User: The target is a response regulator receiver protein from Chloroflexota.

Target sequence: MSRPKILIVDDNPVALSLMRDTLELEESYEVLTTSDPREVLQLCREQLPDLVLMDLQMPKMDGYEVTRRLKADARTRDIPVVALTASRLSVEDMGRAMEAGCAGYLQKPVPRSLLLEAVQRYLRRQTTR

Starting binder: MSEEEKALKELRALRKKLKKSGISKEEKRKQVIEFFNKVPPEIQDNVEFYRLFQDVLEDIENQ

Backbone model:
Amino acid sequence: MSRPKILIVDDNPVALSLMRDTLELEESYEVLTTSDPREVLQLCREQLPDLVLMDLQMPKMDGYEVTRRLKADARTRDIPVVALTASRLSVEDMGRAMEAGCAGYLQKPVPRSLLLEAVQRYLRRQTTR
Amino acid sequence: MSEEEKALKELRALRKKLKKSGISKEEKRKQVIEFFNKVPPEIQDNVEFYRLFQDVLEDIENQ
């Protein structure tokens, strides 16, 4: 049985490395990373990750737009997307994330325990209800 | 009762209130986000609180 595949999208290399290392230490996940939002749609089409952790605020393309594009494509629309933000939660940002199709929301810096909980929650929930 | 237990009870009470309320999804989100932002950071980072918070958001979006 292959390990669940998690794509992390964040243009901050320190944040990217910390999240990758946290998930890889569990030895339960295959972790893919990119710092280039332009790659995300192609990676999702080719690699079909089981979960995307998406930085909403990237300089070349905002994470809301990337999420909307993933949800518009039949090949990728079922991949759960958990939003990552560097700012305090706002009503406007939460609404934008939910309308774009995000399944969940995390505020950076993400503590180890919350990162692991969110991954477990959204991997399990993609097949239930 | 610990501060964590108090916050969980308050969030459960808010959940029940919002389930029976006829206000808009946007107003429900506002009330939940405002509650979350008032809770101390160590409670915001608590796994049980995080789980419940996400459950409340899902209730709102699935109505």

Model: Every structure and outcome here comes from prediction, and none is measured in a laboratory.

User: The first variant is p.Glu58Leu. In the binder's fourth helix, Glu58 forms salt bridges with the target's Arg121 and Arg125. What does leucine do?

Model: The modelled interface deteriorates sharply, and the binder has no reliable placement. Leucine cannot pair with the arginines, so the charge is probably important. The starting design remains the baseline.

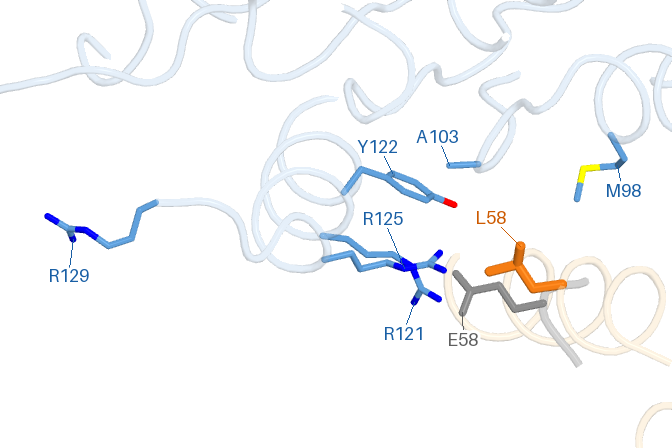
The p.Glu58Leu site near the target's Arg121, Tyr122 and Arg125, with the old side chain gray, the new one orange and target residues blue. In every panel, a dashed line is a polar contact in that particular model; some don't hold up in repeat predictions, and the text doesn't count them.

User: What about p.Asp45Ile? Asp45, in the binder's third helix, rests against Pro111 in a target loop.

Model: It performs about the same in silico, and the baseline stays. Isoleucine also rests on Pro111, which suggests that this contact needs no charge and gains little from a hydrophobic side chain.

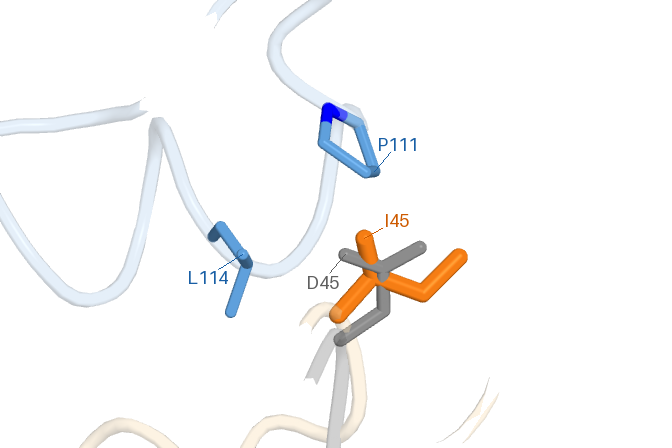
The p.Asp45Ile site with the target's Pro111 and Leu114.

User: And p.Asp45Glu, lengthening the acid beside that same proline?

Model: Again the modelled interface holds steady, so Asp45 stays. Glutamate keeps the Pro111 contact, and the position appears tolerant of both length and polarity.

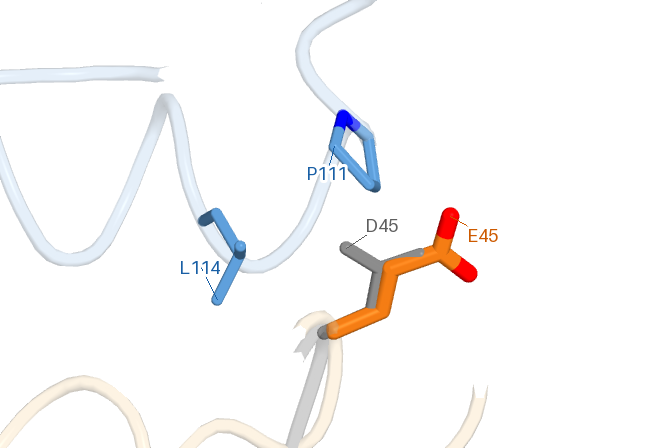
The p.Asp45Glu site beside the target's Pro111 and Leu114.

User: In the binder's second helix, Phe36 lies against the target's Leu89. How does p.Phe36Asn fare?

Model: It outperforms the baseline in silico and replaces it. Asn36 gives up the packing on Leu89 and only grazes the target's Tyr105. A smaller polar residue may let the surrounding surfaces settle together, though its own contacts do not explain the gain.

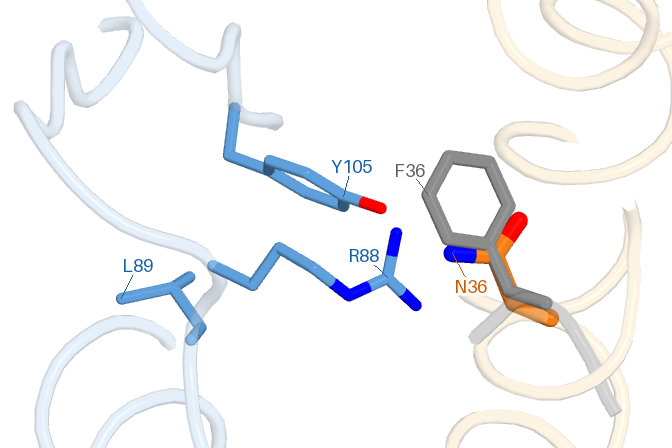
The p.Phe36Asn site with the target's Arg88, Leu89 and Tyr105.

User: Next door, the binder's Asn37 now packs against the target's Arg88. What happens with p.Asn37Glu?

Model: The modelled interface deteriorates, so Asn37 is kept. Although an acid might seem a natural partner for arginine, Glu37 loses Arg88 and just brushes Leu89. The shorter, neutral amide probably fits this target loop better.

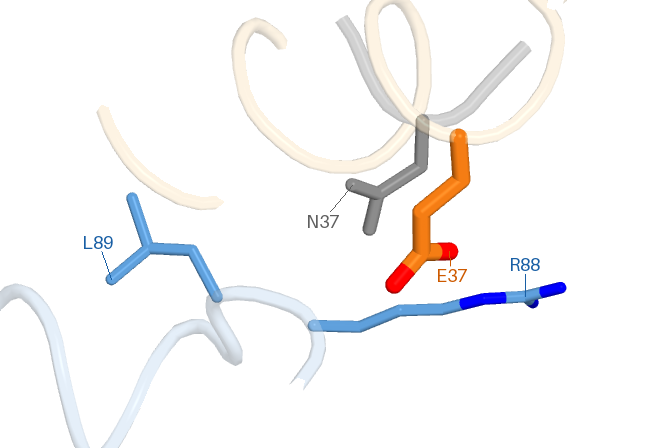
The p.Asn37Glu site beside the target's Arg88 and Leu89.

User: Gln44, in the binder's third helix, makes only glancing contact with the target's Leu114. What comes of p.Gln44His?

Model: This variant underperforms in silico and is dropped. Histidine lightly touches the target's Gln107 and Leu114, while the binder's Asn37 loses its hold on Arg88. The stiffer ring may disturb the fit without adding a firm contact.

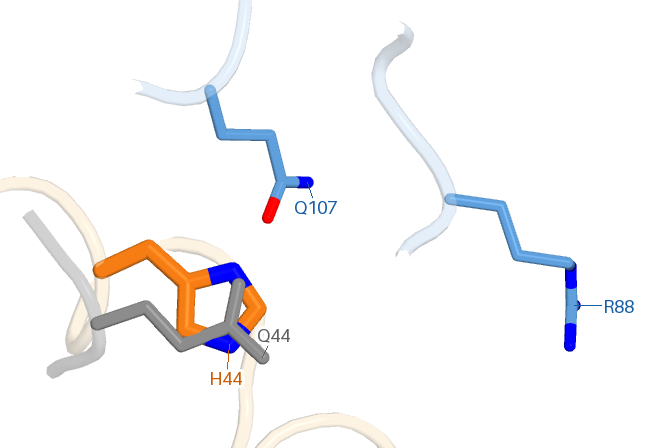
The p.Gln44His site with the target's Arg88 and Gln107.

User: Near the end of the binder's fourth helix, Glu61 sits against the target's Met98. How about p.Glu61Phe?

Model: The modelled interface deteriorates, leaving the baseline as it is. Phenylalanine still packs on Met98, and the binder's Asn37 gains a backbone hydrogen bond with the target's Arg88. These contacts do not explain the decline, though a bulky ring may be awkward here.

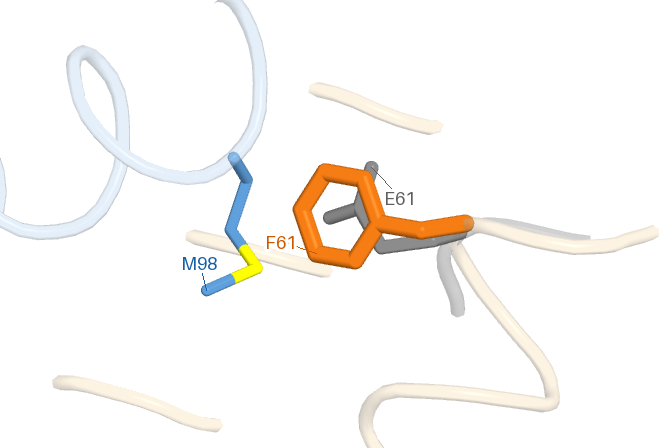
The p.Glu61Phe site next to the target's Met98.

User: Tyr50, in the binder's fourth helix, hydrogen-bonds to the backbone of the target's Tyr105 and packs against Leu106, Leu114, Glu117 and Ala118. What does p.Tyr50Thr do?

Model: It underperforms badly in silico and is set aside. No dependable binding arrangement emerges. Threonine is probably much too small to fill the largely hydrophobic space between the target's strand and helix.

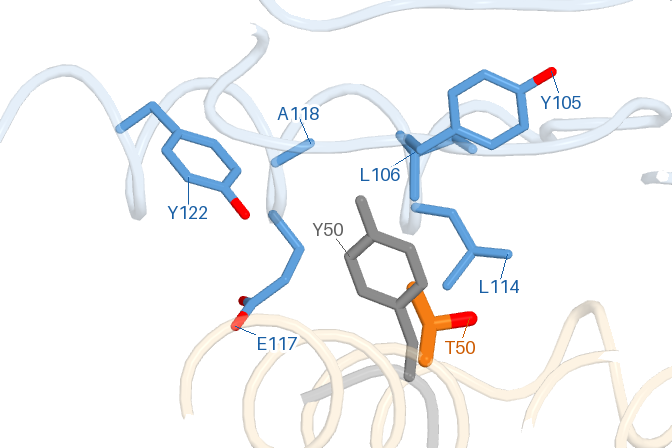
The p.Tyr50Thr site among the target's Tyr105, Leu106, Leu114, Glu117 and Ala118.

User: The binder's Asn36 only grazes the target's Tyr105. What happens with p.Asn36Pro?

Model: The modelled interface deteriorates severely, so asparagine stays. Pro36 has no consistent contact with the target, and the neighboring Asn37 loses its packing on the target's Arg88. Proline lacks the backbone NH that a helix needs, so it may distort this part of the binder.

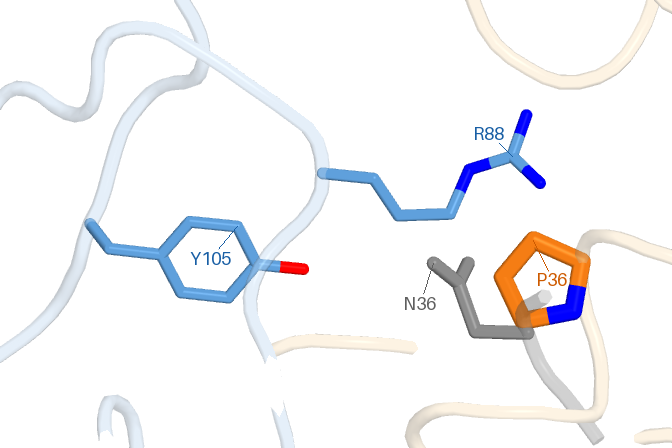
The p.Asn36Pro site with the target's Arg88 and Tyr105.

User: What about p.Glu61Ala, trimming the side chain that rests on the target's Met98?

Model: The result is essentially level in silico, and Glu61 stays. Alanine hardly reaches Met98, and the binder's Leu57 loses the target's Met94. Meanwhile, the binder's Arg29 packs on Met98, and its Asn36 and Glu58 gain hydrogen bonds to the target's Gln107 and Tyr122, respectively. Glutamate seems dispensable here, perhaps because other contacts compensate.

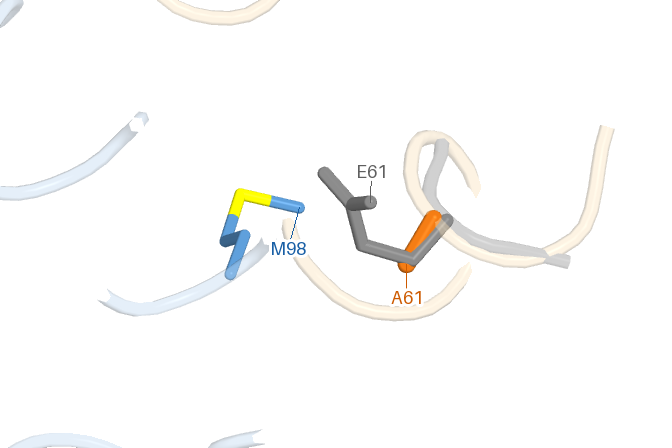
The p.Glu61Ala site beside the target's Met98.

User: Asp55, in the binder's fourth helix, forms a salt bridge with the target's Arg121. How does p.Asp55Tyr fare?

Model: It underperforms the baseline by a wide margin in silico and is discarded. The binder's position on the target becomes uncertain. Tyrosine removes the charge and adds bulk, and either could upset the pairing with Arg121.

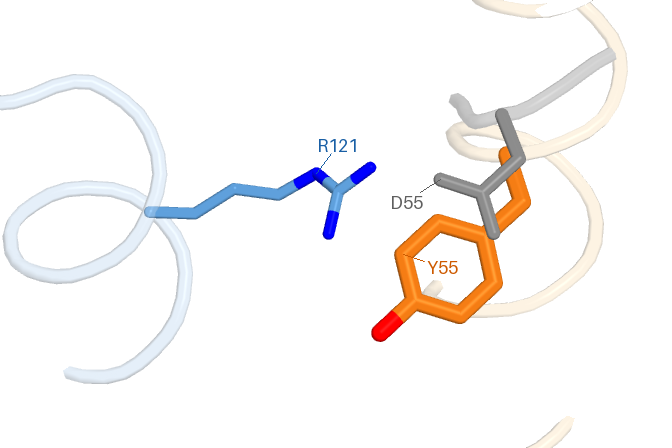
The p.Asp55Tyr site with the target's Arg121.

User: In the same binder helix, Phe53 packs against the target's Tyr105. What does p.Phe53Lys do?

Model: The modelled interface improves, and this becomes the baseline, carrying p.Phe36Asn/p.Phe53Lys. Lysine still packs on Tyr105 and adds hydrogen bonds to it and to the target's Gln107. The binder's Gln44 also bonds to Gln107 and its Val47 gains the target's Leu114, although its Leu57 loses Met94. A long side chain with a polar tip probably suits this partly polar strand better than a plain ring.

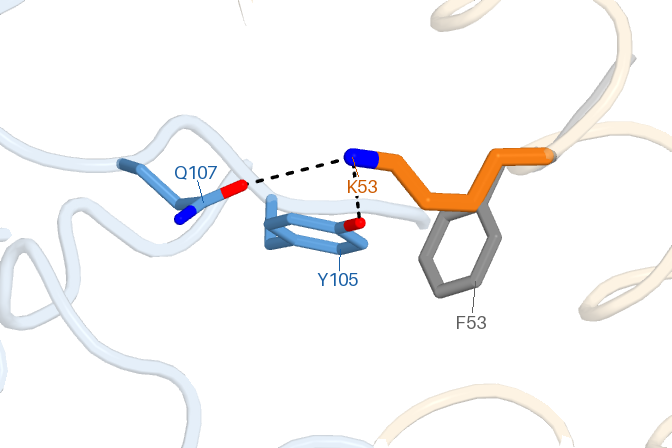
The p.Phe53Lys site with the target's Tyr105 and Gln107.

User: Arg29, in the binder's second helix, lies against the target's Gly95 and forms a salt bridge with Glu99. What comes of p.Arg29Leu?

Model: This variant outperforms the baseline in silico and is carried forward. Leucine gives up the salt bridge and packs on the target's Val91 and Met94, and the binder's Leu57 regains Met94. Around the target's Tyr105, the binder's Lys53 loses its contacts, and Gln54 trades packing for a hydrogen bond to the backbone. Covering the hydrophobic patch is probably worth more than the lost charge pair.

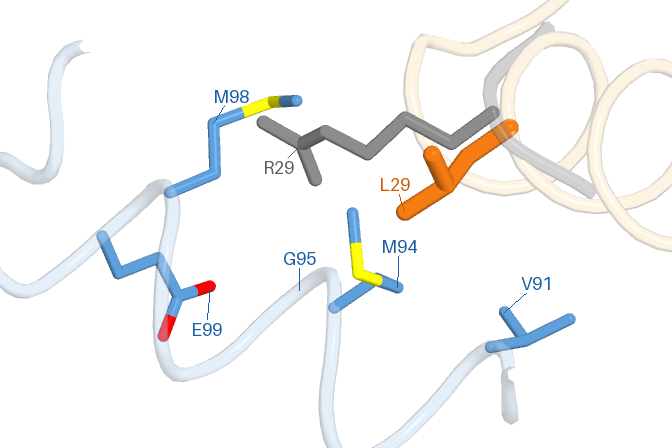
The p.Arg29Leu site with the target's Val91, Met94, Gly95, Met98 and Glu99.

User: The binder's Asn36 now lightly touches the target's Leu89 and Gln107. How about p.Asn36Val?

Model: The modelled interface deteriorates greatly, and the baseline stands. Valine packs on Leu89, and the binder's Tyr50 picks up the target's Gln107 and Pro111. However, the binder's Asp45 loses Pro111, and its Val47 loses Ser113 and Glu117. This suggests a shifted binder, with the extra hydrophobic contact coming at the expense of the wider fit.

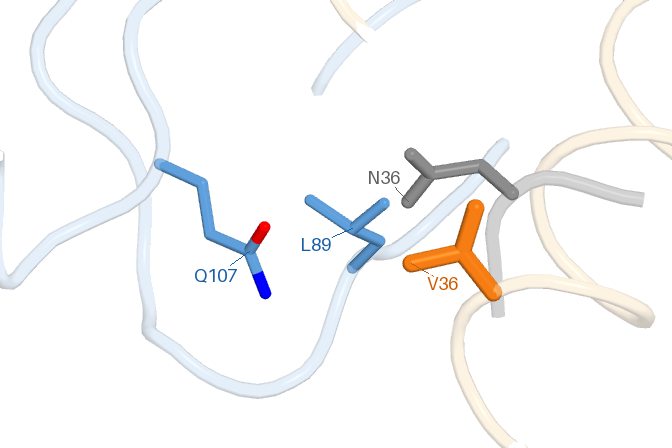
The p.Asn36Val site with the target's Leu89 and Gln107.

User: And p.Asn36Gln, which lengthens the amide near those same target residues?

Model: It also underperforms heavily in silico, so Asn36 remains. Glutamine just brushes the target's Gln107, and the binder's Lys53 loses its hydrogen bond to that residue. With phenylalanine, proline and valine also less favored, the position seems to need asparagine's particular combination of short reach and polarity.

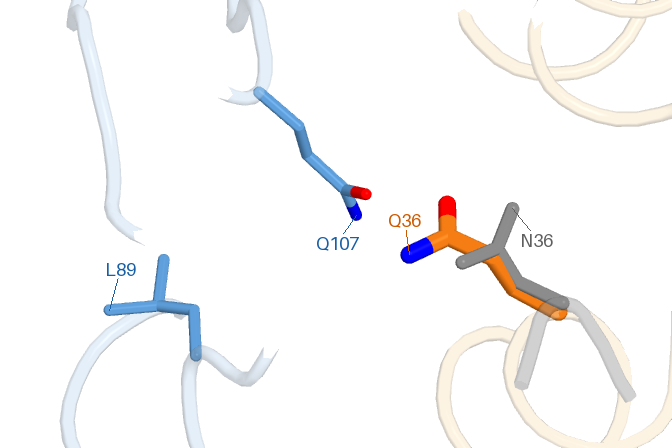
The p.Asn36Gln site beside the target's Leu89 and Gln107.

User: What does p.Glu58Leu do on the current baseline? Here the binder's Glu58 pairs with the target's Arg121 and Arg125 and hydrogen-bonds to Tyr122.

Model: Once more the modelled interface deteriorates sharply, and glutamate is retained. This time the binder is placed, with leucine lying against those same target residues. The binder's Lys25, Asn36 and Tyr50 gain contacts, but its Asp45 and Val47 lose their hold on the target's Pro111, Ser113 and Glu117. Packing apparently cannot replace the salt bridges and hydrogen bond.

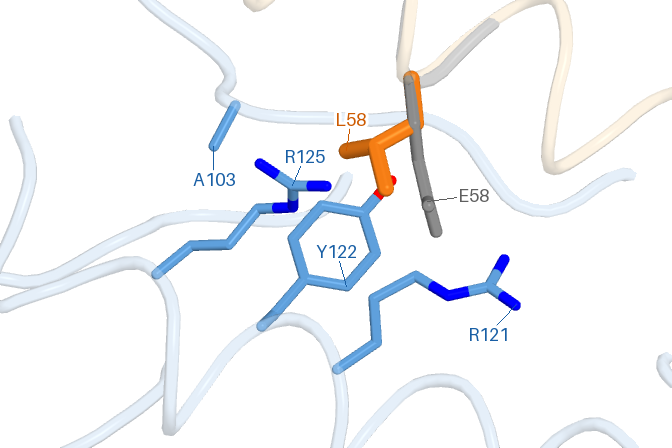
The p.Glu58Leu site with the target's Arg121, Tyr122 and Arg125, the old binder overlaid on the new pose.

User: Ile33, in the binder's second helix, packs against the target's Leu89, Ser90, Val91 and Met94. What happens with p.Ile33Val?

Model: It roughly matches the baseline in silico, and Ile33 stays. Valine loses Met94 but keeps the rest, while the binder's Asn36 packs on Leu89. The smaller branched side chain seems sufficient, perhaps because the binder's Leu29 and Leu57 also cover Met94.

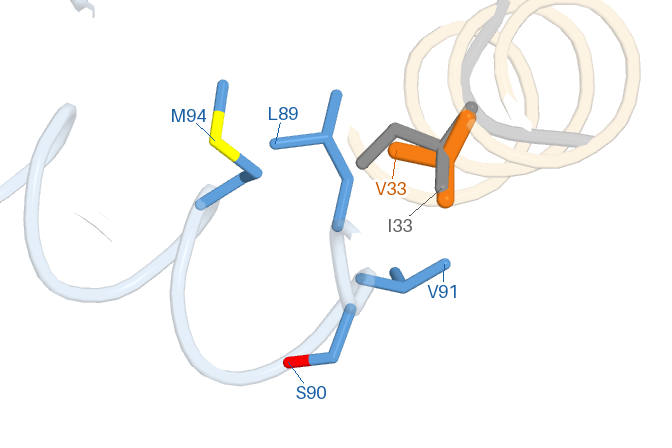
The p.Ile33Val site with the target's Leu89, Ser90, Val91 and Met94.

User: The binder's Tyr50 bonds to the backbone of the target's Tyr105 and packs on that residue, Leu106, Leu114, Glu117 and Ala118. How does p.Tyr50Phe fare?

Model: The modelled interface is about unchanged, and so is the baseline. Phenylalanine loses the bond and packing with Tyr105 but keeps the other contacts, and the binder's Asn36 packs on the target's Leu89. The ring appears to matter much more than the hydroxyl.

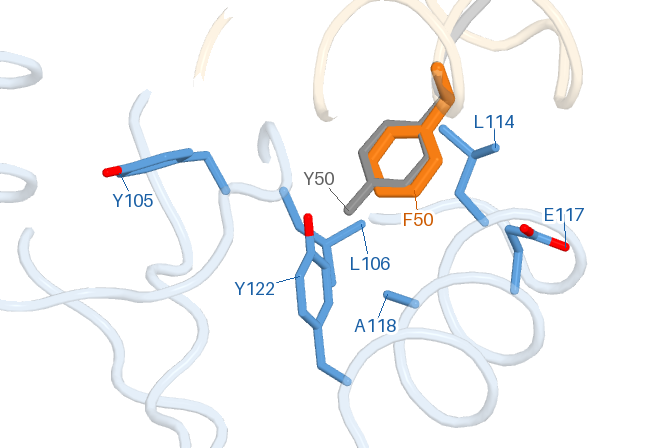
The p.Tyr50Phe site among the target's Tyr105, Leu106, Leu114, Glu117 and Ala118.

User: And p.Tyr50Ser, which puts a hydroxyl without a ring into that same site?

Model: It underperforms drastically in silico, so Tyr50 is kept. As with threonine, the binder finds no convincing position. Since phenylalanine is tolerated, the likely cause is the loss of a large ring against the target's Leu106, Leu114 and Ala118.

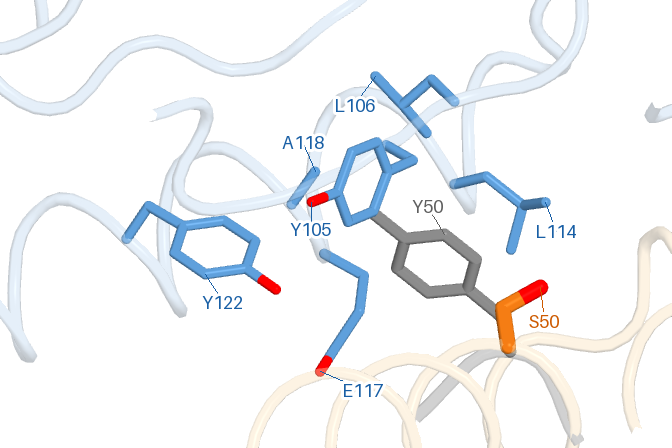
The p.Tyr50Ser site with the target's Tyr105, Leu106, Leu114, Glu117 and Ala118, the variant overlaid on the earlier design's pose.

User: Which design is best overall?

Model: The one carrying p.Arg29Leu/p.Phe36Asn/p.Phe53Lys. It far outperforms the starting design in silico, and its interface is predicted with confidence.

Its sequence: MSEEEKALKELRALRKKLKKSGISKEEKLKQVIEFNNKVPPEIQDNVEFYRLKQDVLEDIENQ

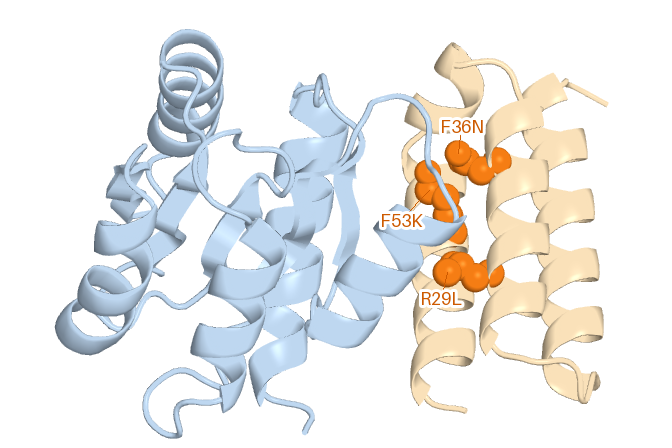
The whole final complex, with the target pale blue, the binder pale orange and side chains that differ from the start as orange spheres.

User: What does this target want from a binder?

Model: The predictions favor an aromatic ring, tyrosine or phenylalanine, at binder position 50, against the target's Leu106, Leu114 and Ala118. They also favor acids at 55 and 58, facing the target's Arg121 and Arg125. On the target's hydrophobic patch around Leu89, Val91 and Met94, they favor leucine at binder position 29 and isoleucine or valine at 33.

Near the target's Gln107 and Arg88, the preference is for particular polar binder residues: lysine at 53, glutamine at 44 and asparagine at 36 and 37. Binder position 45 is tolerant, and 61 accepts alanine.

The predictions weigh most heavily against small side chains at 50, leucine at 58, tyrosine at 55, and proline, valine or glutamine at 36. They also disfavor glutamate at 37, histidine at 44 and phenylalanine at 61.